The binder here covers a patch of helices and loops, rich in leucine, valine and proline, on a FAS1 domain-containing protein from Schleiferiaceae. The patch also takes in the tail end of the target's chain. The binder itself is a helical miniprotein of 72 residues.

Target sequence: MKRGIMHVFTWVMAISLMAVSCKKDDNPQNEEPTPNIVQIAQSNPDFSVLVQALTRADLSVNYADVLSGEGPFTVFAPTNAAFQELLTELNINSLNDIPAPVLEAVLTYHVVAGSIRSNALSNGQVVTTLNTATFTVNTEGGVSITDANNRVANVVQADIVASNGVIHVIDKVILPPL

Starting binder: SDEEFDRRMRIIDRNLDRITDDYVARNPLMQKKLAKAKSGKEKAELRAKAAKDLRIVYEFMLRLYLRAEANQ

Folding the sequences together gives this model.
């Protein structure tokens, strides 16, 4: 066994011994349950367009129902301003002008299986989405995403913890590849 | 140009069966739908819808790509 591996095992065992007690007795009953991803999005007016998109009736499924599930999920949530920028970029007046299959491909490109905190991301990391397409993470000078069309979205608020995953707020709608 | 769009759409159309097969093989939501399908006819209908939807996505994204390229 290499020496580095043996040291890692020692540290892991020490960490597990220290994780013992903080979750049991400090829980005042009747605090509000930690909201899930969809509850967080519904409670924040900056995500109203995202919620409208997730619940659009002509999609194959209701994605608010999917993202209310057990997960865990990581959602890269564009702001309303990011959606407005998308409409301008597409030269259309309304999100409703986007065909349902296209909107579904875009929405599922913002969803990743698993709970990925920002400190678990590495510079140059390739992330596979629910869409199956990928994007690249950049961590130098802040966290950003380069989408499959070489467009860059900045994470403007990271690590919003939900009961079923994590939300990262982005300033641009990311687009899957051709 | 309309000619370049048509040329690239013909390439997409020639490859649509392969593109659809790859999508169906890799997409967990699609795999779940196929596992619930009760007949070969239902599976074929699910695949046909996936192919139609994929063509719509490719067409839309190609128009976006060519518009962006022309504005360079």
């Amino acid at each position: 066994m290499k020496r580095g591996i043996m040291h890692v095992f020692t540290w892991v065992m020490a960490i597990s011994l220290m994780a013992v007690s903080c979750k049991k007795d400090d829980n005042p009953q009747n605090e509000e349950p930690t909201p899930n991803i969809v509850q967080i999005a519904q409670s924040n007016p900056d995500f109203s367009v995202l919620v409208q998109a997730l619940t659009r009736a002509d999609l194959s499924v209701n994605y608010a129902d999917v993202l209310s599930g057990e997960g865990p999920f990581t959602v890269f949530a564009p702001t309303n301003a990011a959606f407005q920028e998308l409409l301008t970029e597409l030269n259309i007046n309304s999100l409703n002008d986007i065909p349902a299959p296209v909107l579904e491909a875009v929405l599922t490109y913002h969803v990743v299986a698993g709970s990925i905190r920002s400190n678990a991301l590495s510079n140059g990391q390739v992330v596979t989405t629910l869409n199956t397409a990928t994007f690249t993470v950049n961590t130098e000078g802040g966290v950003s995403i380069t989408d499959a069309n070489n467009r860059v979205a900045n994470v403007v608020q990271a690590d919003i913890v939900a009961s079923n995953g994590v939300i990262h707020v982005i300033d641009k709608v990311i687009l899957p590849p051709l | 140009s309309d000619e370049e769009f048509d040329r690239r759409m013909r390439i997409i159309d020639r490859n649509l069966d392969r593109i659809t097969d790859d999508y169906v093989a890799r997409n967990p939501l699609m795999q779940k739908k196929l596992a619930k399908a009760k007949s070969g006819k239902e599976k074929a209908e699910l695949r046909a819808k996936a192919a139609k939807d994929l063509r719509i996505v490719y067409e839309f994204m190609l128009r976006l790509y060519l518009r962006a390229e022309a504005n360079q």

Every structure and change in binding described here comes from computer prediction, not from lab measurement. In each round, a script makes one or more swaps in the incumbent, the best binder so far, and the variant is compared with it.

## Round 1: K33A, D53E, Y58F

In the binder's second helix, K33 grazes target S60. In its third, D53 lies against target P101 and Y58 against target L178, the last residue of that chain. Changing all three is predicted to be severely damaging. The model cannot place the variant with confidence, and no single swap can be blamed.

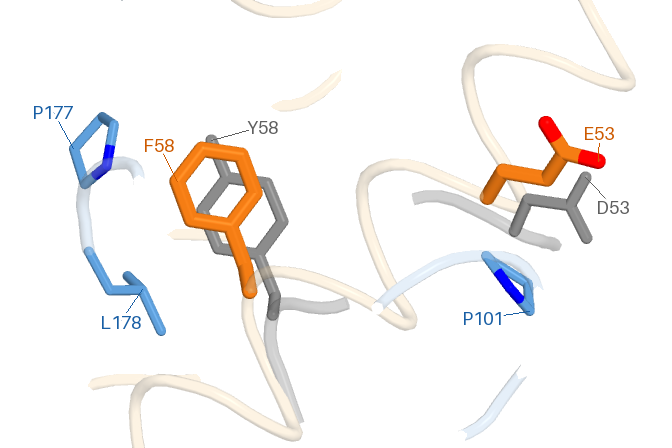
Y58F and D53E beside target P101, P177 and L178, with old side chains in gray, new ones in orange and target residues in blue. Here and below, any dashes link polar atoms that lie close in one sampled model; only those that persist from model to model count as bonds in the text.

## Round 2: N27D, L62A

Binder N27 sits in a loop, brushing target L130 and T132, while L62 on the third helix rests on target L178. The pair of swaps is expected to reduce affinity sharply, and no reliable pose emerges. Either the added charge or the loss of leucine's nonpolar bulk could be responsible.

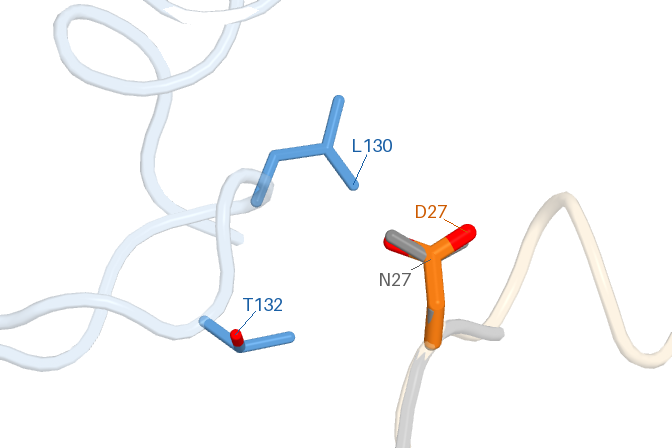
N27D near target L130 and T132, with the variant laid onto the incumbent's pose.

## Round 3: I56A

Binder I56, on the third helix, leans on target P99 and P101. Trimming it to alanine is predicted to be highly damaging, and the binder's placement becomes uncertain. Proline rings offer nonpolar surface, which alanine is probably too short to cover from here.

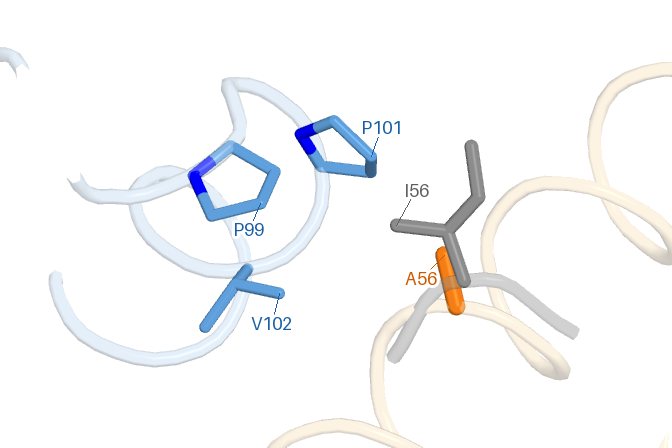
I56A beside target P99, P101 and V102.

## Round 4: R26N, R67N

Binder R26, on the first helix, just reaches target T132, and R67, on the third, hydrogen bonds to the backbone of target L90. With asparagine at both, affinity is expected to fall, and the pose is unreliable. Shorter side chains may fail to span these gaps, although the two effects cannot be separated.

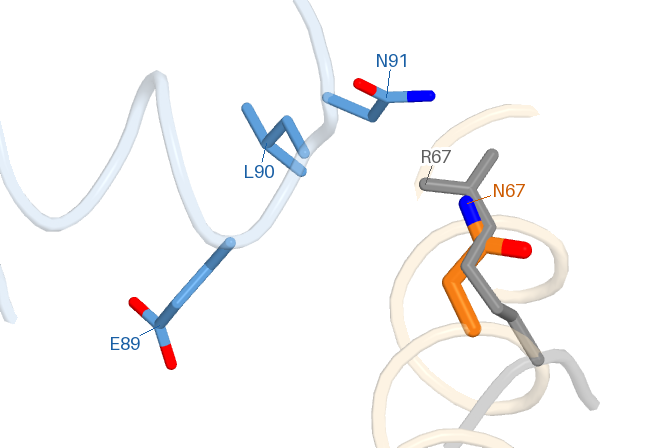
R67N near target E89, L90 and N91.

## Round 5: V57I, R67N

Binder V57 nestles among target P101, V102 and A105, and R67 has its bond to target L90. This combination is predicted to be damaging, again without a dependable pose. R67N is common to this round and the previous one, making it a suspect, though isoleucine could also crowd a snug site.

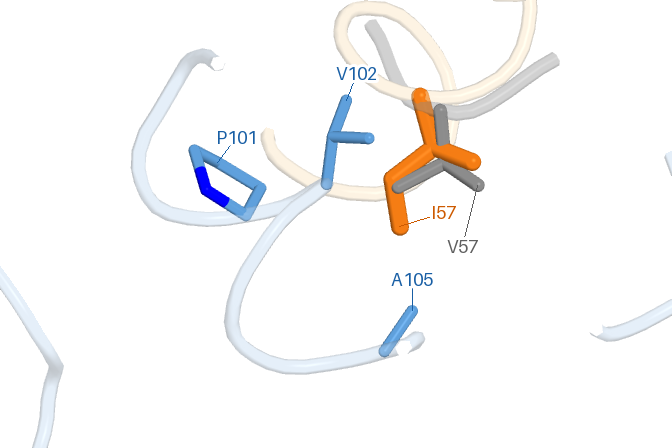
V57I among target P101, V102 and A105.

## Round 6: Y58K

Binder Y58 lays its ring against target L178. Lysine in its place is expected to enhance affinity, and the variant becomes the incumbent.

K58 keeps the packing and adds a hydrogen bond to the backbone of L178, while binder M61 gains contact with target L175. Lysine plausibly suits this spot because its carbon chain can lie along the leucine while its positive tip approaches the target's negatively charged C-terminus.

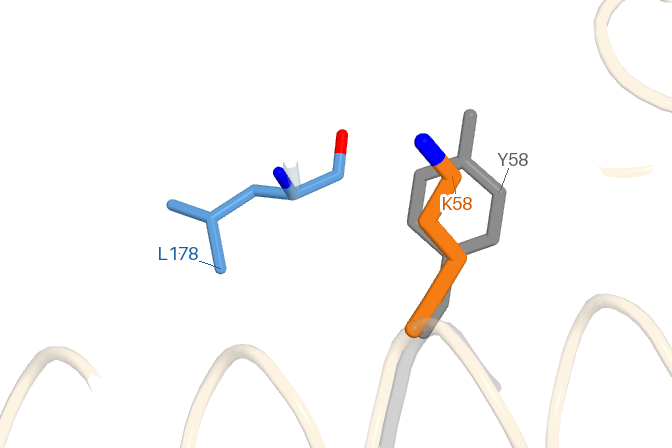
Y58K beside target L178.

## Round 7: K58T, L62F

Binder K58 both bonds to and rests on target L178, which L62 now only skims. Swapping the two is predicted to be very damaging, leaving no trustworthy pose. Threonine lacks lysine's reach and charge, a likely cost, but the bulkier phenylalanine may contribute too.

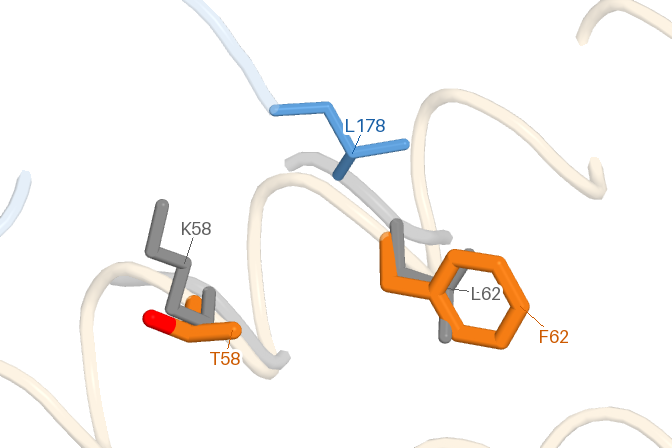
K58T and L62F near target L178.

## Round 8: M61F

Binder M61, on the third helix, sits against target L175 and L178. Phenylalanine here is expected to reduce affinity. The ring keeps both partners and adds target V102 and P176, so touching more residues is no guarantee of improvement. Flexible methionine may simply fit this uneven surface better.

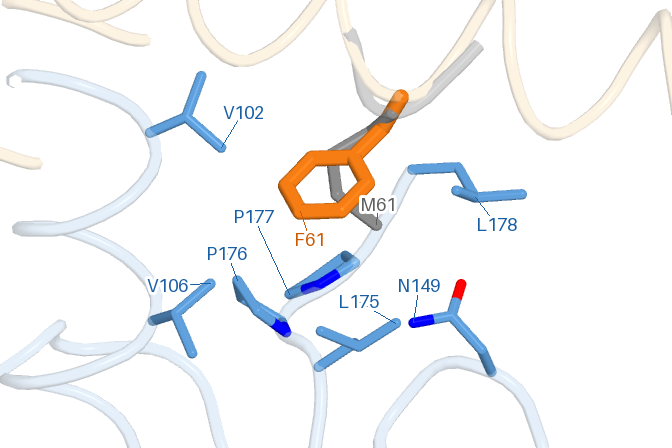
M61F among target V102, L175, P176 and L178.

## Round 9: R26K

Binder R26 makes glancing contact with target T132. The swap to lysine is predicted to be tolerated, with essentially no change, and the incumbent stays. K26 touches T132 just as lightly, which makes sense for an exchange of one long, positive side chain for another.

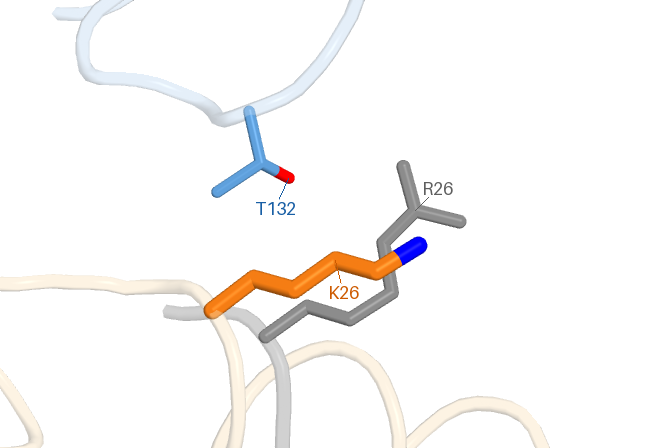
R26K next to target T132.

## Round 10: L29I, L64F

Binder L29, on the second helix, meets target L130, and L64, on the third, meets target L90. Together the swaps are predicted to be advantageous, and both are carried forward.

I29 shifts to target Y63, while F64 keeps L90 and extends to target R151 and L175. Binder R26 settles onto target T132, though R67 loses its hydrogen bond, which is evidently dispensable here. The larger ring may bridge the two target leucines, but neither swap is tested alone.

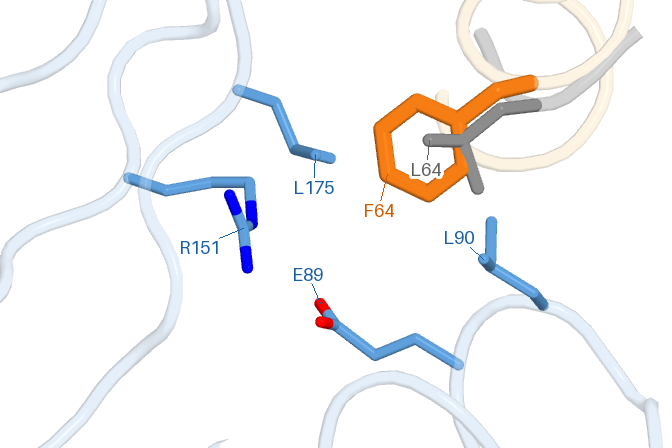
L64F among target E89, L90, R151 and L175.

## Round 11: I29W, K58Y, R67M

Binder I29 rests on target Y63, K58 bonds to target L178, and R67 brushes target E89 and L90. These three swaps are expected to reduce affinity greatly.

W29 spreads over target Y63, V66 and L130, and M67 lies on target L90 and N91. However, Y58 packs without the hydrogen bond, and binder R26 slips off target T132. Undoing round 6 probably hurts, and tryptophan may be too bulky.

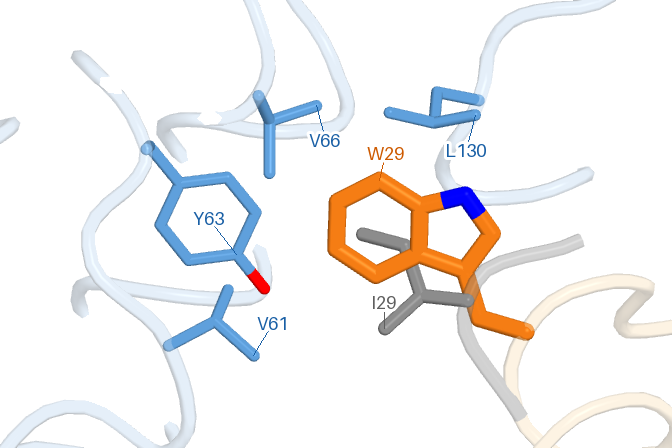
I29W among target V61, Y63, V66 and L130.

## Round 12: R26K, M30K

Binder R26 leans on target T132, while M30, on the second helix, has no lasting contact with the target. Lysine at both is expected to enhance affinity, giving a new incumbent.

K26 stays on T132, joined by binder Y23, and K30 grazes target S60, whose backbone now accepts a hydrogen bond from binder K33. Binder F64 trades target R151 for E89, and L62 loses its packing on target L178. The neutral result for R26K in round 9 points toward M30K, though the surrounding design has since changed.

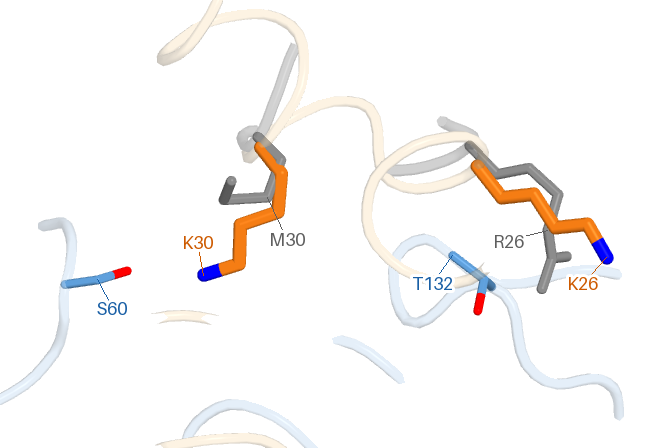
R26K and M30K near target T132 and S60.

## Round 13: K26D, F60I, M61N

Binder K26 contacts target T132. On the third helix, F60 covers target L90, P99 and V102, and M61 touches target L178. The triple swap is predicted to be severely damaging, and the model finds no convincing pose. It reverses a charge, removes a ring and puts a polar group on a greasy surface, any of which could matter.

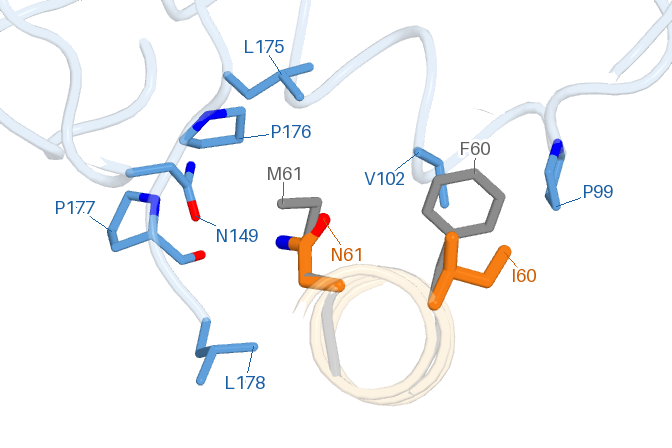
F60I and M61N near target P99, V102, L175 and L178, with the variant laid onto the incumbent's pose.

## Round 14: I11E, K33M, Y65K

Binder I11, on the first helix, has no regular partner on the target. K33 bonds to target S60, and Y65, on the third helix, lies against target L178. The set is predicted to be advantageous, and all three swaps join the incumbent.

Neither E11 nor M33 holds a steady contact, and K65 only skims L178, although binder L62 packs there again. The contacts do not readily explain the gain, but the bond to S60 appears optional.

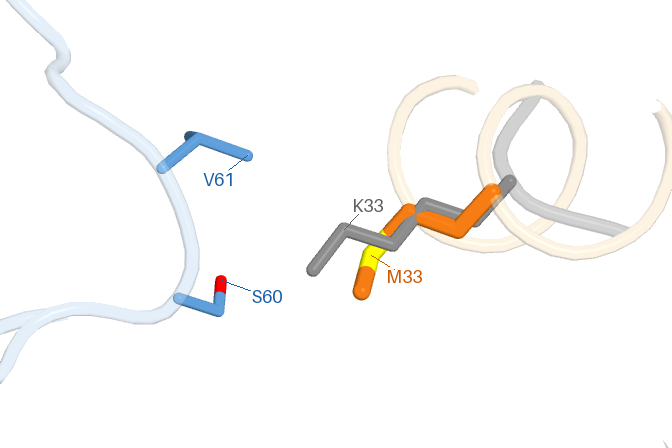
K33M near target S60 and V61.

## Round 15: I29F, D53N

Binder I29 now touches target V61, Y63 and L130, and D53 sits on target P101. These swaps are expected to reduce affinity. N53 keeps its contact, but F29 retains only L130, and neighboring binder P28 loses hold of that residue. The ring may fit poorly, though the lost charge at 53 could also count.

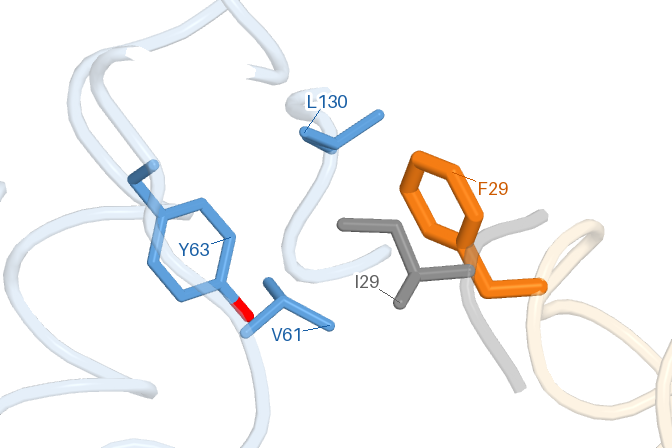
I29F near target V61, Y63 and L130.

## Round 16: F60V, K65P

Binder F60 spans target L90, P99 and V102, while K65 lightly touches target L178. The predicted effect of this pair is strongly damaging. V60 reaches only V102, and P65 has no stable contact. Valine probably leaves nonpolar surface uncovered, and proline is liable to disrupt the helix.

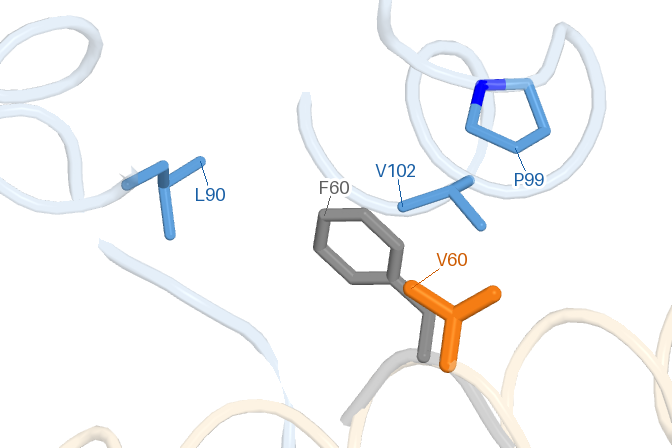
F60V beside target L90, P99 and V102.

## Round 17: Y23F, D53A, K65F

Binder Y23, on the first helix, rests on target T132, D53 on target P101, and K65 at the fringe of target L178. Affinity is expected to drop with these swaps. F23 and A53 keep the same partners, and F65 finds no steady one, so the contacts offer little explanation.

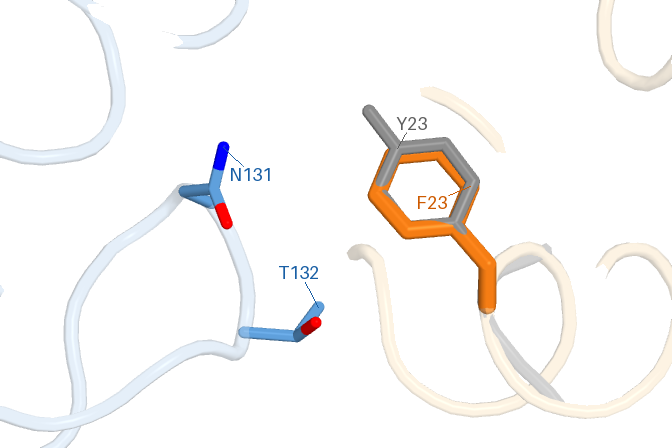
Y23F beside target N131 and T132.

## The resulting binder

The best design is the incumbent from round 14, carrying I11E, R26K, L29I, M30K, K33M, Y58K, L64F and Y65K. It is predicted to bind far better than the starting design, with a confidently modelled interface.

Final binder: SDEEFDRRMREIDRNLDRITDDYVAKNPIKQKMLAKAKSGKEKAELRAKAAKDLRIVKEFMLRFKLRAEANQ

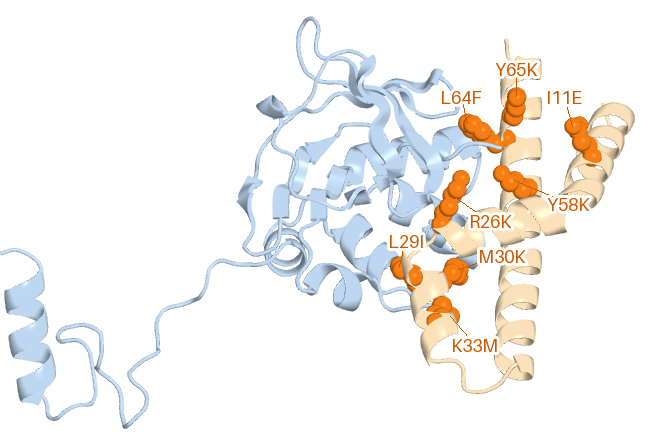
The whole final complex, with the target in pale blue, the binder in pale orange and side chains that differ from the start as orange spheres.

## What this target wants

The predictions favor a largely nonpolar face on the binder's third helix. I56 and V57 cover the area around target P101, F60 spans target L90, P99 and V102, and F64 links target L90 to L175. At the target's tail, they favor flexible M61, nonpolar L62 and a lysine at 58 that can hydrogen bond to L178. Single swaps support the choices at 56, 58 and 61, while the others rest on contacts and combined changes.

A second patch pairs binder Y23 and K26 with target T132, and binder P28 and I29 with target L130, with I29 also reaching V61 and Y63. Here the predictions lean toward a long, positive side chain at 26 and a medium-sized aliphatic one at 29.

They disfavor alanine at binder position 56 and phenylalanine at 61. Less certainly, they warn against shrinking F60, replacing K58 or D53, putting large rings at 29, and adding proline to the third helix.